The binder, a nanobody, covered a strand of the target, the loop after it and neighboring helical surfaces. The target was a DUF2007 domain-containing protein from Christensenella. All structures and binding outcomes described here were computed, not measured.

Target sequence: MIPCRRQEILKTPSVQKFSEVKNFLASKQILCDYSIDYRCHTGKCGEMRHLYVRDADYTRACEALRVILGAG

Starting binder: QVQLQESGGGLVQAGGSLRLSCAASGSISSIFLMGWYRQAPGKQRELVAHSVTGYPPDYADSVKGRFTISRDNAKNTVYLQMNSLKPEDTAVYYCNAIIPDSRGVLTEYWGQGTQVTVSS

Backbone model:
């Protein structure tokens, strides 16, 4: 059961990037939840993955996110 | 919503040069990162270069000294100057950007890719 308060930290169409970030956050004991948004444009369809963390983890998760995405 | 458009790819002889451009358009207030990846047939997409706001550029070891990334923030455009090209640089080159949305959520975008072919 996911508590009702959570914050979105990342949107990506890349399964690889999503998995890398989720695994990195898990290694820091940050609980993650996700959703998938499906969009079609001019006969092409794609997935956008949304990654969420609890409010209490938000600041720590944002710091970790910037490290794994390339600011480190 | 952001769109990325690459240009500048093509066919070039080994030892030659190309300059790739990628323009970001749409609702952009700031850019966390722009960069380039490449994917050769049968291989995974690999990082070539990153331009991270506030940091020096980062390069894959295989391109250091030969490729230079630069960015024009007024045009939301990233460039990749590729010198001393080798046949192993042959790949589809993808522009990549990470840009916060209106709520500040970092969002990753990809271009369609531009083919670079280096003949021996």
């Amino acid at each position: 059961m996911i508590p009702c308060r959570r914050q979105e930290i990342l949107k990506t169409p890349s399964v690889q990037k999503f998995s890398e970030v989720k695994n990195f956050l898990a290694s820091k004991q940050i609980l993650c939840d996700y959703s998938i948004d499906y969009r079609c444009h001019t006969g092409k369809c794609g997935e956008m993955r949304h990654l969420y963390v609890r409010d209490a983890d938000y600041t720590r998760a944002c710091e970790a996110l910037r490290v794994i995405l390339g600011a480190g | 919503q952001v769109q990325l458009q690459e240009s500048g790819g093509g066919l070039v002889q080994a030892g030659g040069s190309l300059r790739l451009s990628c323009a970001a358009s749409g609702s952009i207030s700031s850019i966390f990162l722009m960069g380039w990846y490449r994917q050769a047939p049968g291989k995974q997409r690999e990082l070539v270069a990153h331009s991270v706001t506030g940091y020096p550029p980062d390069y894959a070891d295989s391109v250091k000294g030969r490729f230079t990334i630069s960015r024009d923030n007024a045009k939301n455009t990233v460039y990749l100057q590729m010198n001393s090209l080798k046949p192993e640089d042959t790949a589809v080159y993808y522009c990549n950007a990470i840009i916060p949305d209106s709520r500040g959520v970092l969002t990753e975008y990809w271009g369609q890719g531009t083919q670079v072919t280096v003949s021996s």

Numbering is sequential along each chain and follows no antibody scheme. Initially, the binder's CDR3 lay along target E8 to T12 and reached K17, L65 and L69, while CDR1 met target R66 and CDR2 met target G70. Each candidate carried one binder mutation and was compared with its parent, the best design up to that point.

## Candidate 1

T to I at position 107, in CDR3, was predicted to be deleterious. The threonine had rested against target K11. Isoleucine kept the branched shape but lacked the hydroxyl, and the model could not place this binder reliably.

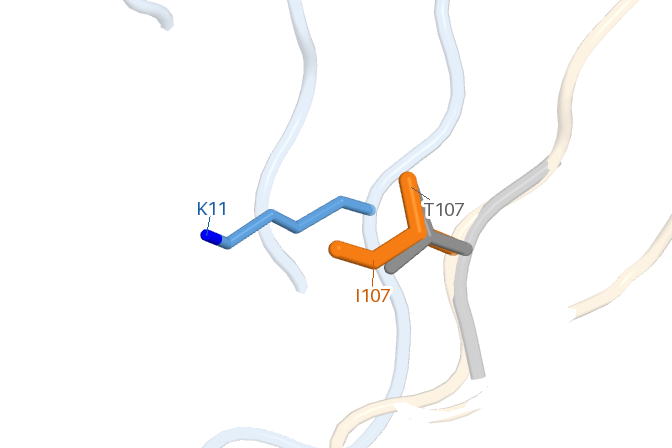
T to I at position 107 beside target K11, with the old side chain gray, the new one orange and the target blue. Only one of the repeated predictions is pictured each time, with dashes for its possible hydrogen bonds; a bond that most other predictions lack is treated as absent in the text.

## Candidate 2

E to S at position 108, in CDR3, gave a large predicted loss. The glutamate had formed a backbone hydrogen bond with target K11, a hydrogen bond with T12 and a salt bridge with K17. No dependable complex emerged with the short, uncharged serine.

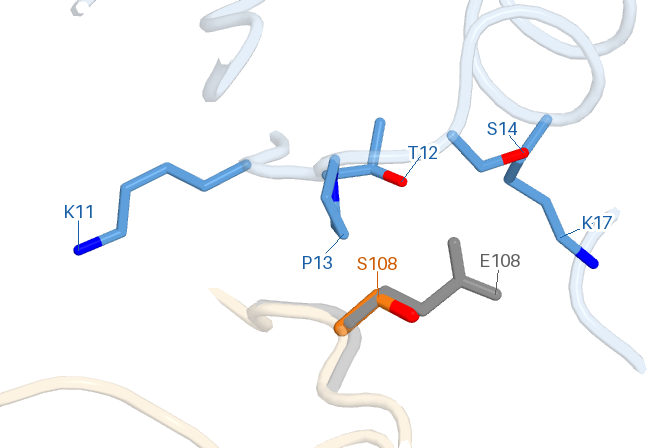
E to S at position 108, overlaid on the parent's pose, near target K11, T12 and K17.

## Candidate 3

With E to D at position 108, predicted affinity was much lower. Aspartate kept the charge but was a methylene shorter, and the binding mode became uncertain. The contacts with target T12 and K17 probably depended on glutamate's reach.

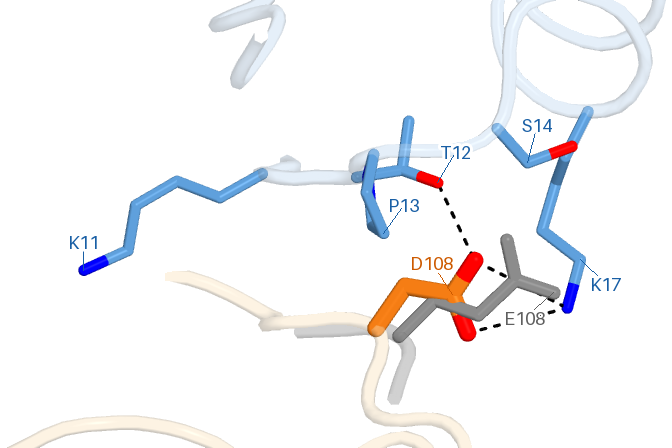
E to D at position 108, with target K11 to S14 and K17.

## Candidate 4

E to Y at position 108 made a far poorer predicted binder. Tyrosine offered length and a hydroxyl, but no charge to pair with target K17. Its contacts could not be established.

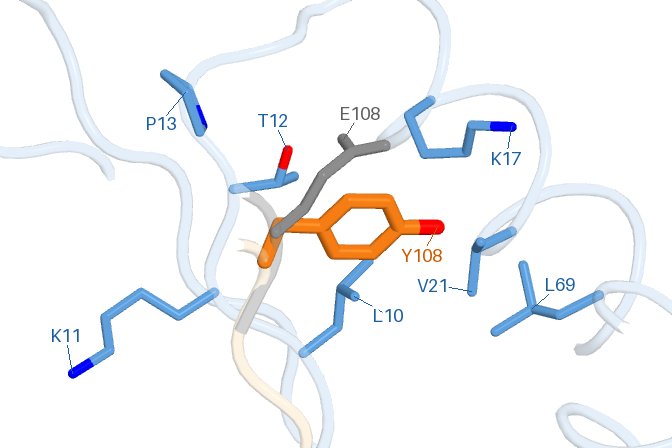
E to Y at position 108, among target L10, T12, K17 and V21.

## Candidate 5

F to Y at position 32, in CDR1, lowered predicted affinity. The phenylalanine had lain against R66 on a target helix. The added hydroxyl may have been hard to accommodate, but the complex was too uncertain to show this.

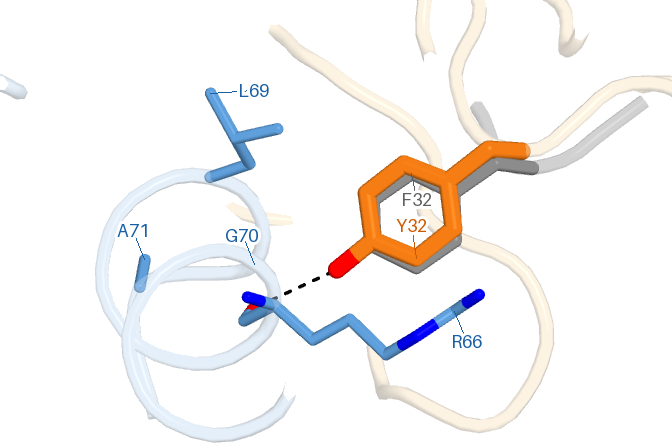
F to Y at position 32, facing target R66, L69 and G70.

## Candidate 6

The modelled interface deteriorated sharply with T to H at position 107. A bulkier ring replaced the threonine beside target K11, and no clear binding mode remained. Polarity alone seemed insufficient here.

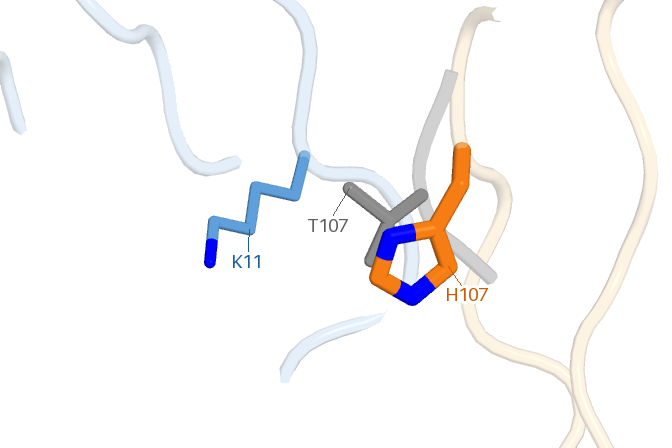
T to H at position 107, next to target K11.

## Candidate 7

E to F at position 108 was predicted to be strongly deleterious. The ring could supply neither a hydrogen bond to target T12 nor a salt bridge to K17, and the binder's placement was unresolved. Hydrophobic bulk apparently could not replace those polar contacts.

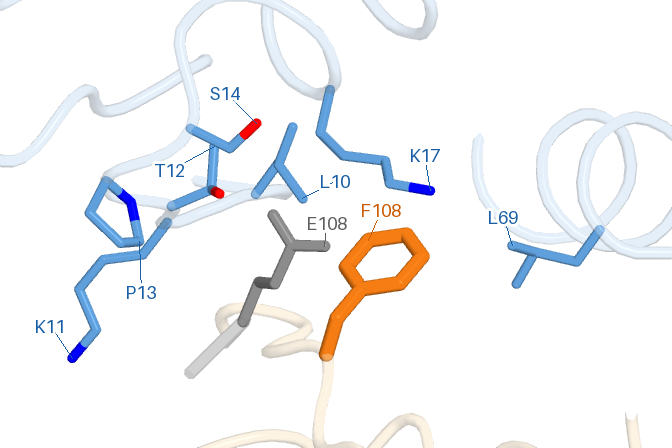
E to F at position 108, near target L10, T12, K17 and L69.

## Candidate 8

L to F at position 106, in CDR3, was predicted to be beneficial. Leucine had contacted target L65 and hydrogen bonded to K11, backbone to backbone. Phenylalanine kept these contacts, reached target R66 and L69, and added a backbone bond to I9. The larger ring probably filled the space between strand and helix more fully, seating CDR3 along the strand. This candidate became the parent.

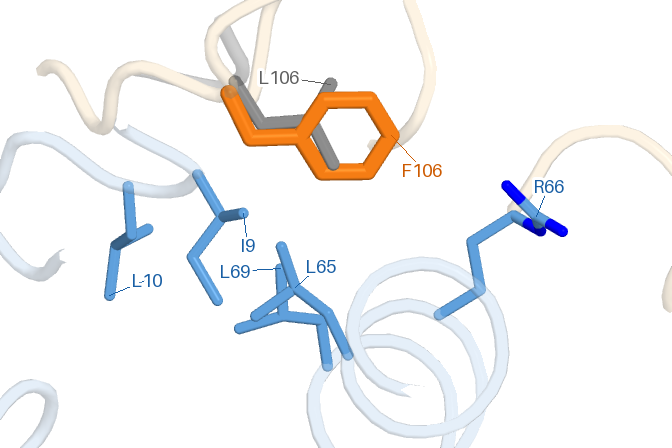
L to F at position 106, with target I9, L10, L65, R66 and L69.

## Candidate 9

V to L at position 52, in CDR2, brought a large predicted loss. Valine had sat against target G70, whereas the leucine variant could not be positioned with confidence. Because glycine exposes the helix backbone to close approach, a longer side chain may have crowded it.

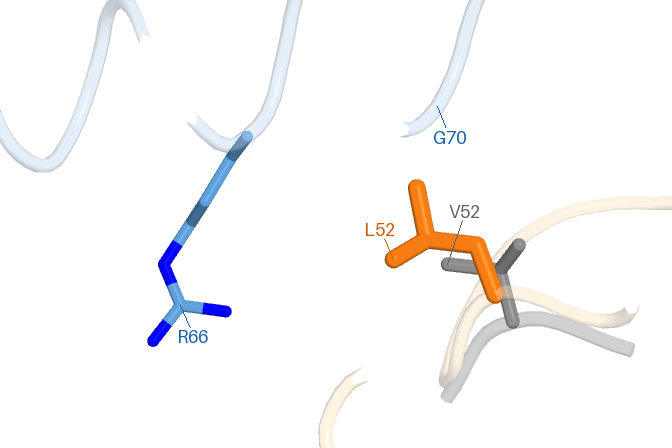
V to L at position 52, opposite target R66 and G70.

## Candidate 10

Predicted affinity was higher with D to T at position 58, in CDR2. Aspartate had grazed target A71, and threonine only brushed G70, so the contacts did not explain the gain. Removing a charge from the rim may have eased the shedding of water. The mutation was carried forward with F106.

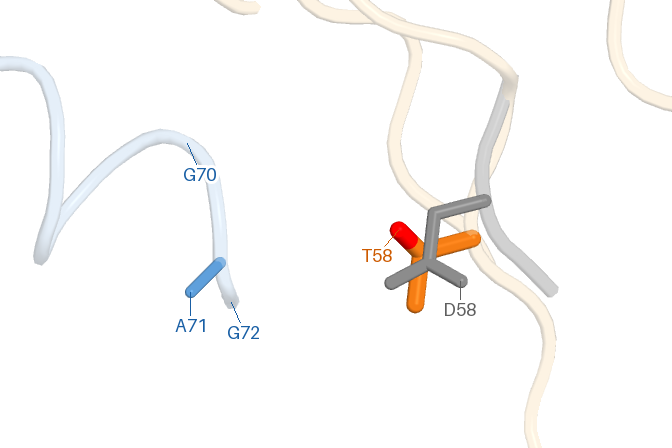
D to T at position 58, near target G70, A71 and G72.

## Candidate 11

F to V at position 32 yielded a poorer predicted binder. In this parent the ring covered target R66 and L69, which valine scarcely reached. New contacts from binder L33, Y55 and F106 to target L69, R66 and L10, respectively, apparently did not compensate.

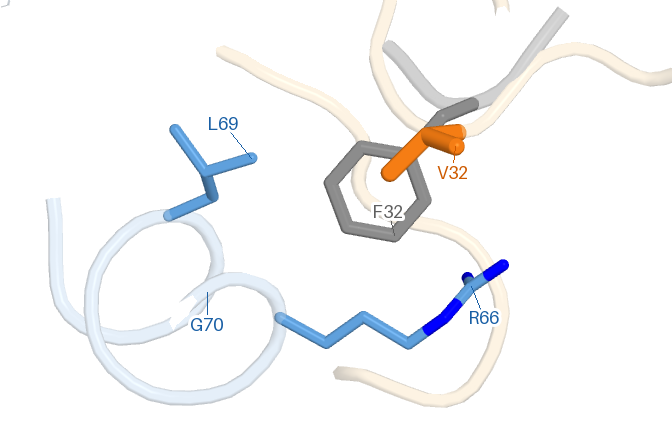
F to V at position 32, with target R66, L69 and G70.

## Candidate 12

F to P at position 32 lowered predicted affinity greatly. The aromatic ring that had covered target R66 and L69 was gone, and no trustworthy arrangement was found. Proline's constrained backbone may also have distorted CDR1.

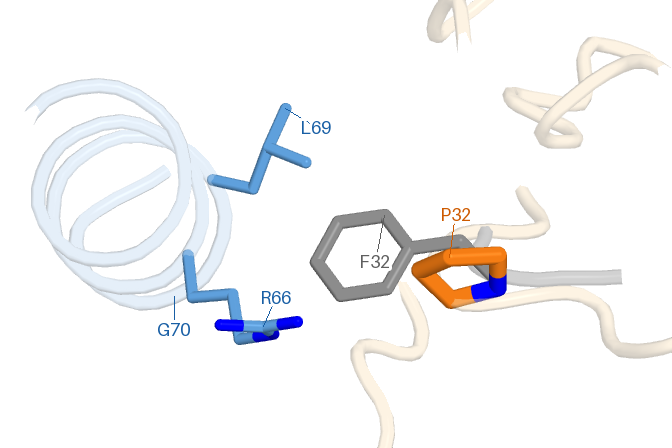
F to P at position 32, beside target R66, L69 and G70.

## Candidate 13

L to I at position 33, in CDR1, produced a predicted loss. Isoleucine packed against target L69, which leucine had only skimmed, so the contacts did not account for the result. Branching nearer the backbone may have suited the loop less well.

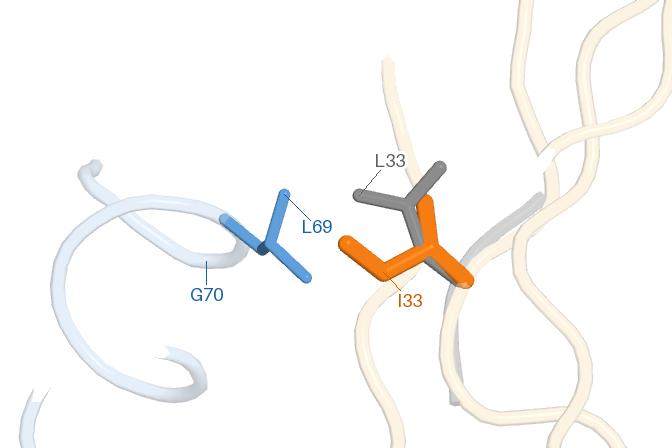
L to I at position 33, near target L69 and G70.

## Candidate 14

I to K at position 98, in CDR3, was predicted to be highly deleterious. Isoleucine had made a hydrophobic contact with target L69. Lysine left the binding mode undefined, plausibly because burying a charge there was costly.

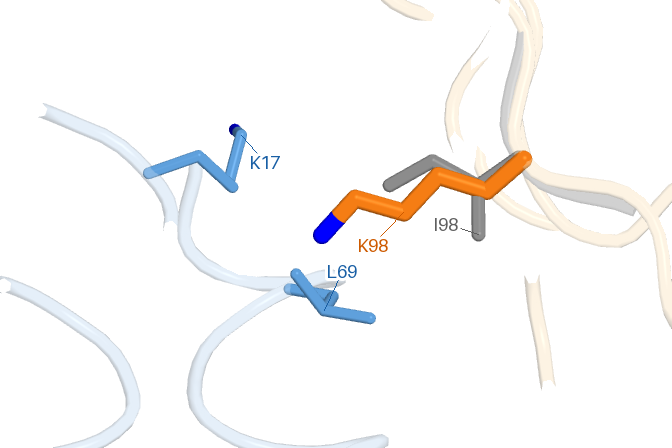
I to K at position 98, overlaid on the parent's pose, with target K17 and L69.

## Candidate 15

T to Q at position 107 made a much poorer predicted binder. Threonine had leaned on target K11, but glutamine's contacts could not be assigned. Since isoleucine had cost less than histidine or glutamine, the position may have favored compact, beta-branched residues, which suit an extended backbone.

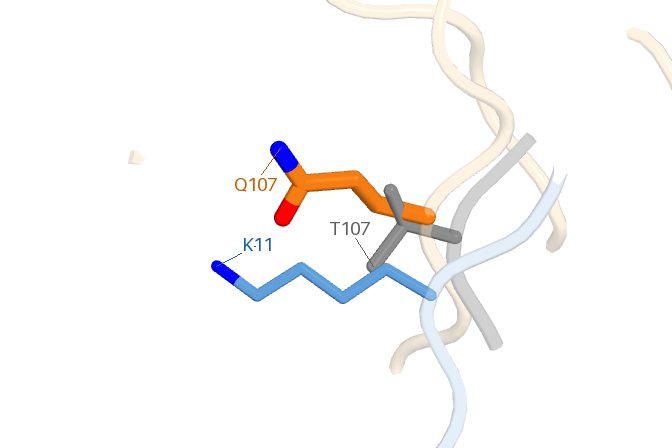
T to Q at position 107, alongside target K11.

## Candidate 16

F to Y at position 106 was predicted to be neutral. Tyrosine preserved the backbone bonds to target I9 and K11 and the packing against L65, R66 and L69, while binder F32 gained contact with target G70. The hydroxyl seemed tolerated without benefit, and the parent kept F106.

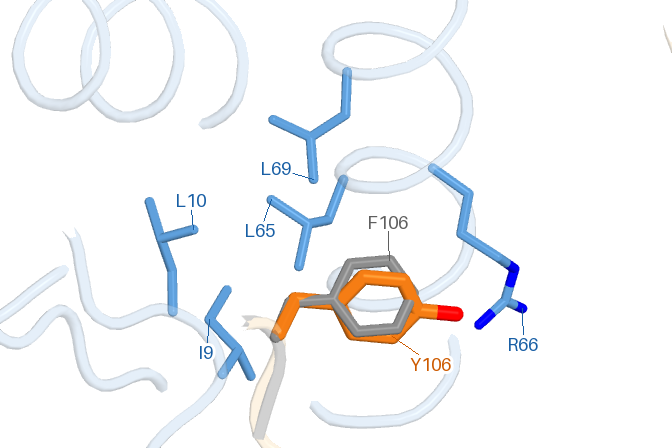
F to Y at position 106, among target I9, L10, L65, R66 and L69.

## Candidate 17

With R to V at position 103, in CDR3, the modelled interface deteriorated. Arginine had formed a salt bridge with target E8, despite lying near the positive charge of target K11. Valine made no lasting contact, suggesting that the bridge had outweighed any repulsion.

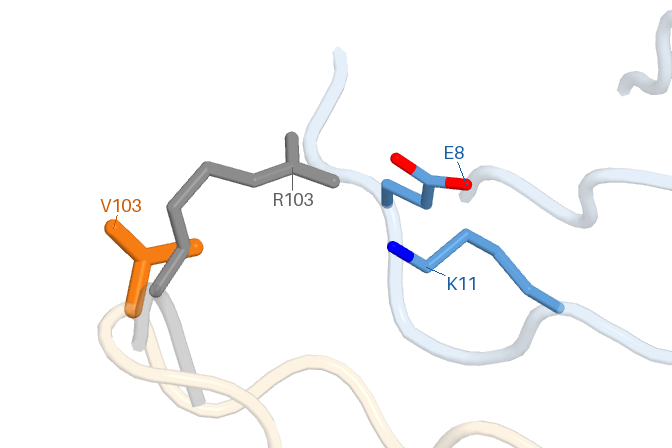
R to V at position 103, with target E8 and K11.

## Candidate 18

I to F at position 98 resulted in far lower predicted affinity. Phenylalanine retained the contact with target L69 and also reached L10 and K17, so lost packing was not the evident cause. The ring may have crowded the site where target K17 paired with binder E108.

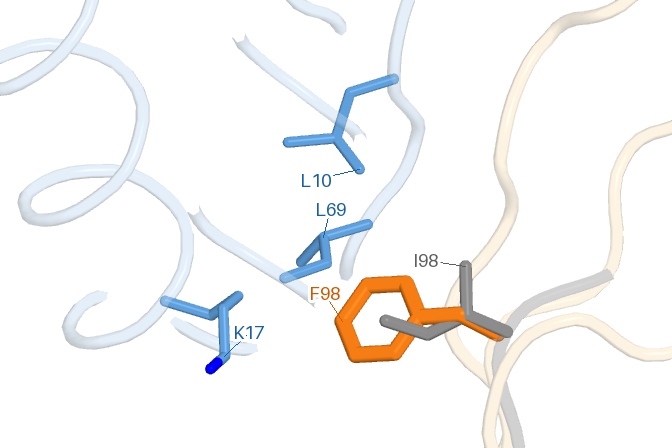
I to F at position 98, facing target L10, K17 and L69.

## Candidate 19

With V to A at position 52, the modelled interface improved. Alanine still touched target G70, while binder F32 gained contact with that glycine and binder Y55 with target A71. Together with the leucine result, this suggested that a smaller side chain let the loops settle closer to the helix. The mutation was retained.

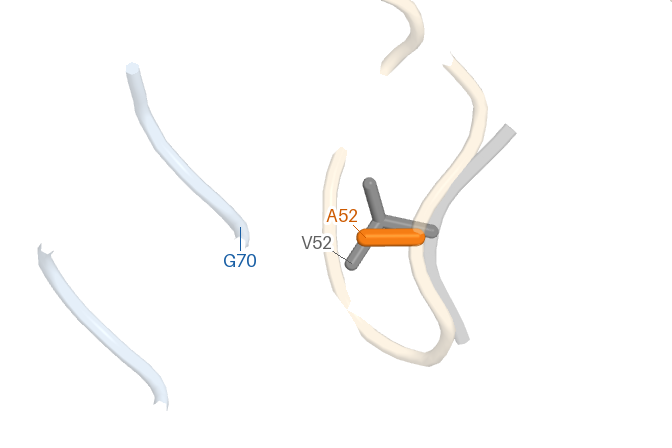
V to A at position 52, against target G70.

## The resulting design

Candidate 19 was the best overall and a far better predicted binder than the starting design. It combined L to F at position 106, D to T at position 58 and V to A at position 52.

Final binder: QVQLQESGGGLVQAGGSLRLSCAASGSISSIFLMGWYRQAPGKQRELVAHSATGYPPTYADSVKGRFTISRDNAKNTVYLQMNSLKPEDTAVYYCNAIIPDSRGVFTEYWGQGTQVTVSS

Its interface was modelled with confidence and also included hydrogen bonds from binder Y37 to target K17 and from binder H50 to the backbone of target G70. Binder W110, in the framework, rested on target P13.

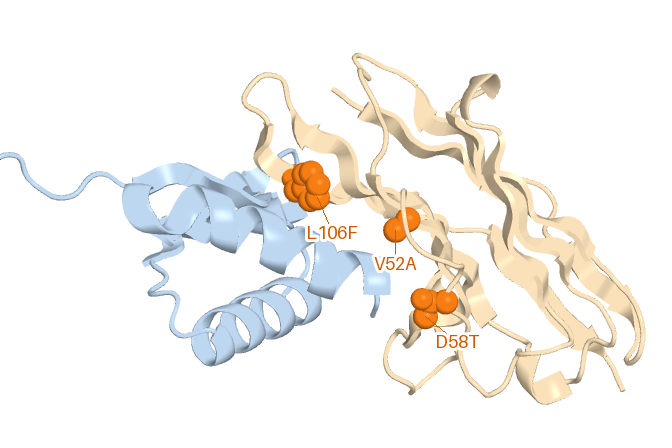
The final complex, with the target pale blue, the binder pale orange and the mutated side chains as orange spheres.

Along the target strand, the predictions favored a CDR3 paired through the backbone at positions 106 and 108, with binder V105 and T107 lying against it. Charges were complementary: binder D101, R103 and E108 met target K11, E8 and K17, respectively. Position 108 appeared to need both the length and the charge of glutamate, and position 107 preferred threonine to every alternative tried.

Against the target helix from L65 to A71, the predictions favored side chains sized to the available space: phenylalanine or tyrosine at binder position 106, phenylalanine at 32, leucine at 33, isoleucine at 98 and alanine at 52, with uncharged threonine at 58 on the rim. They argued against removing the salt bridges at 103 and 108, adding bulk at 52, 98 or 107, and placing a positive charge at 98. Extra contacts alone did not ensure a predicted gain.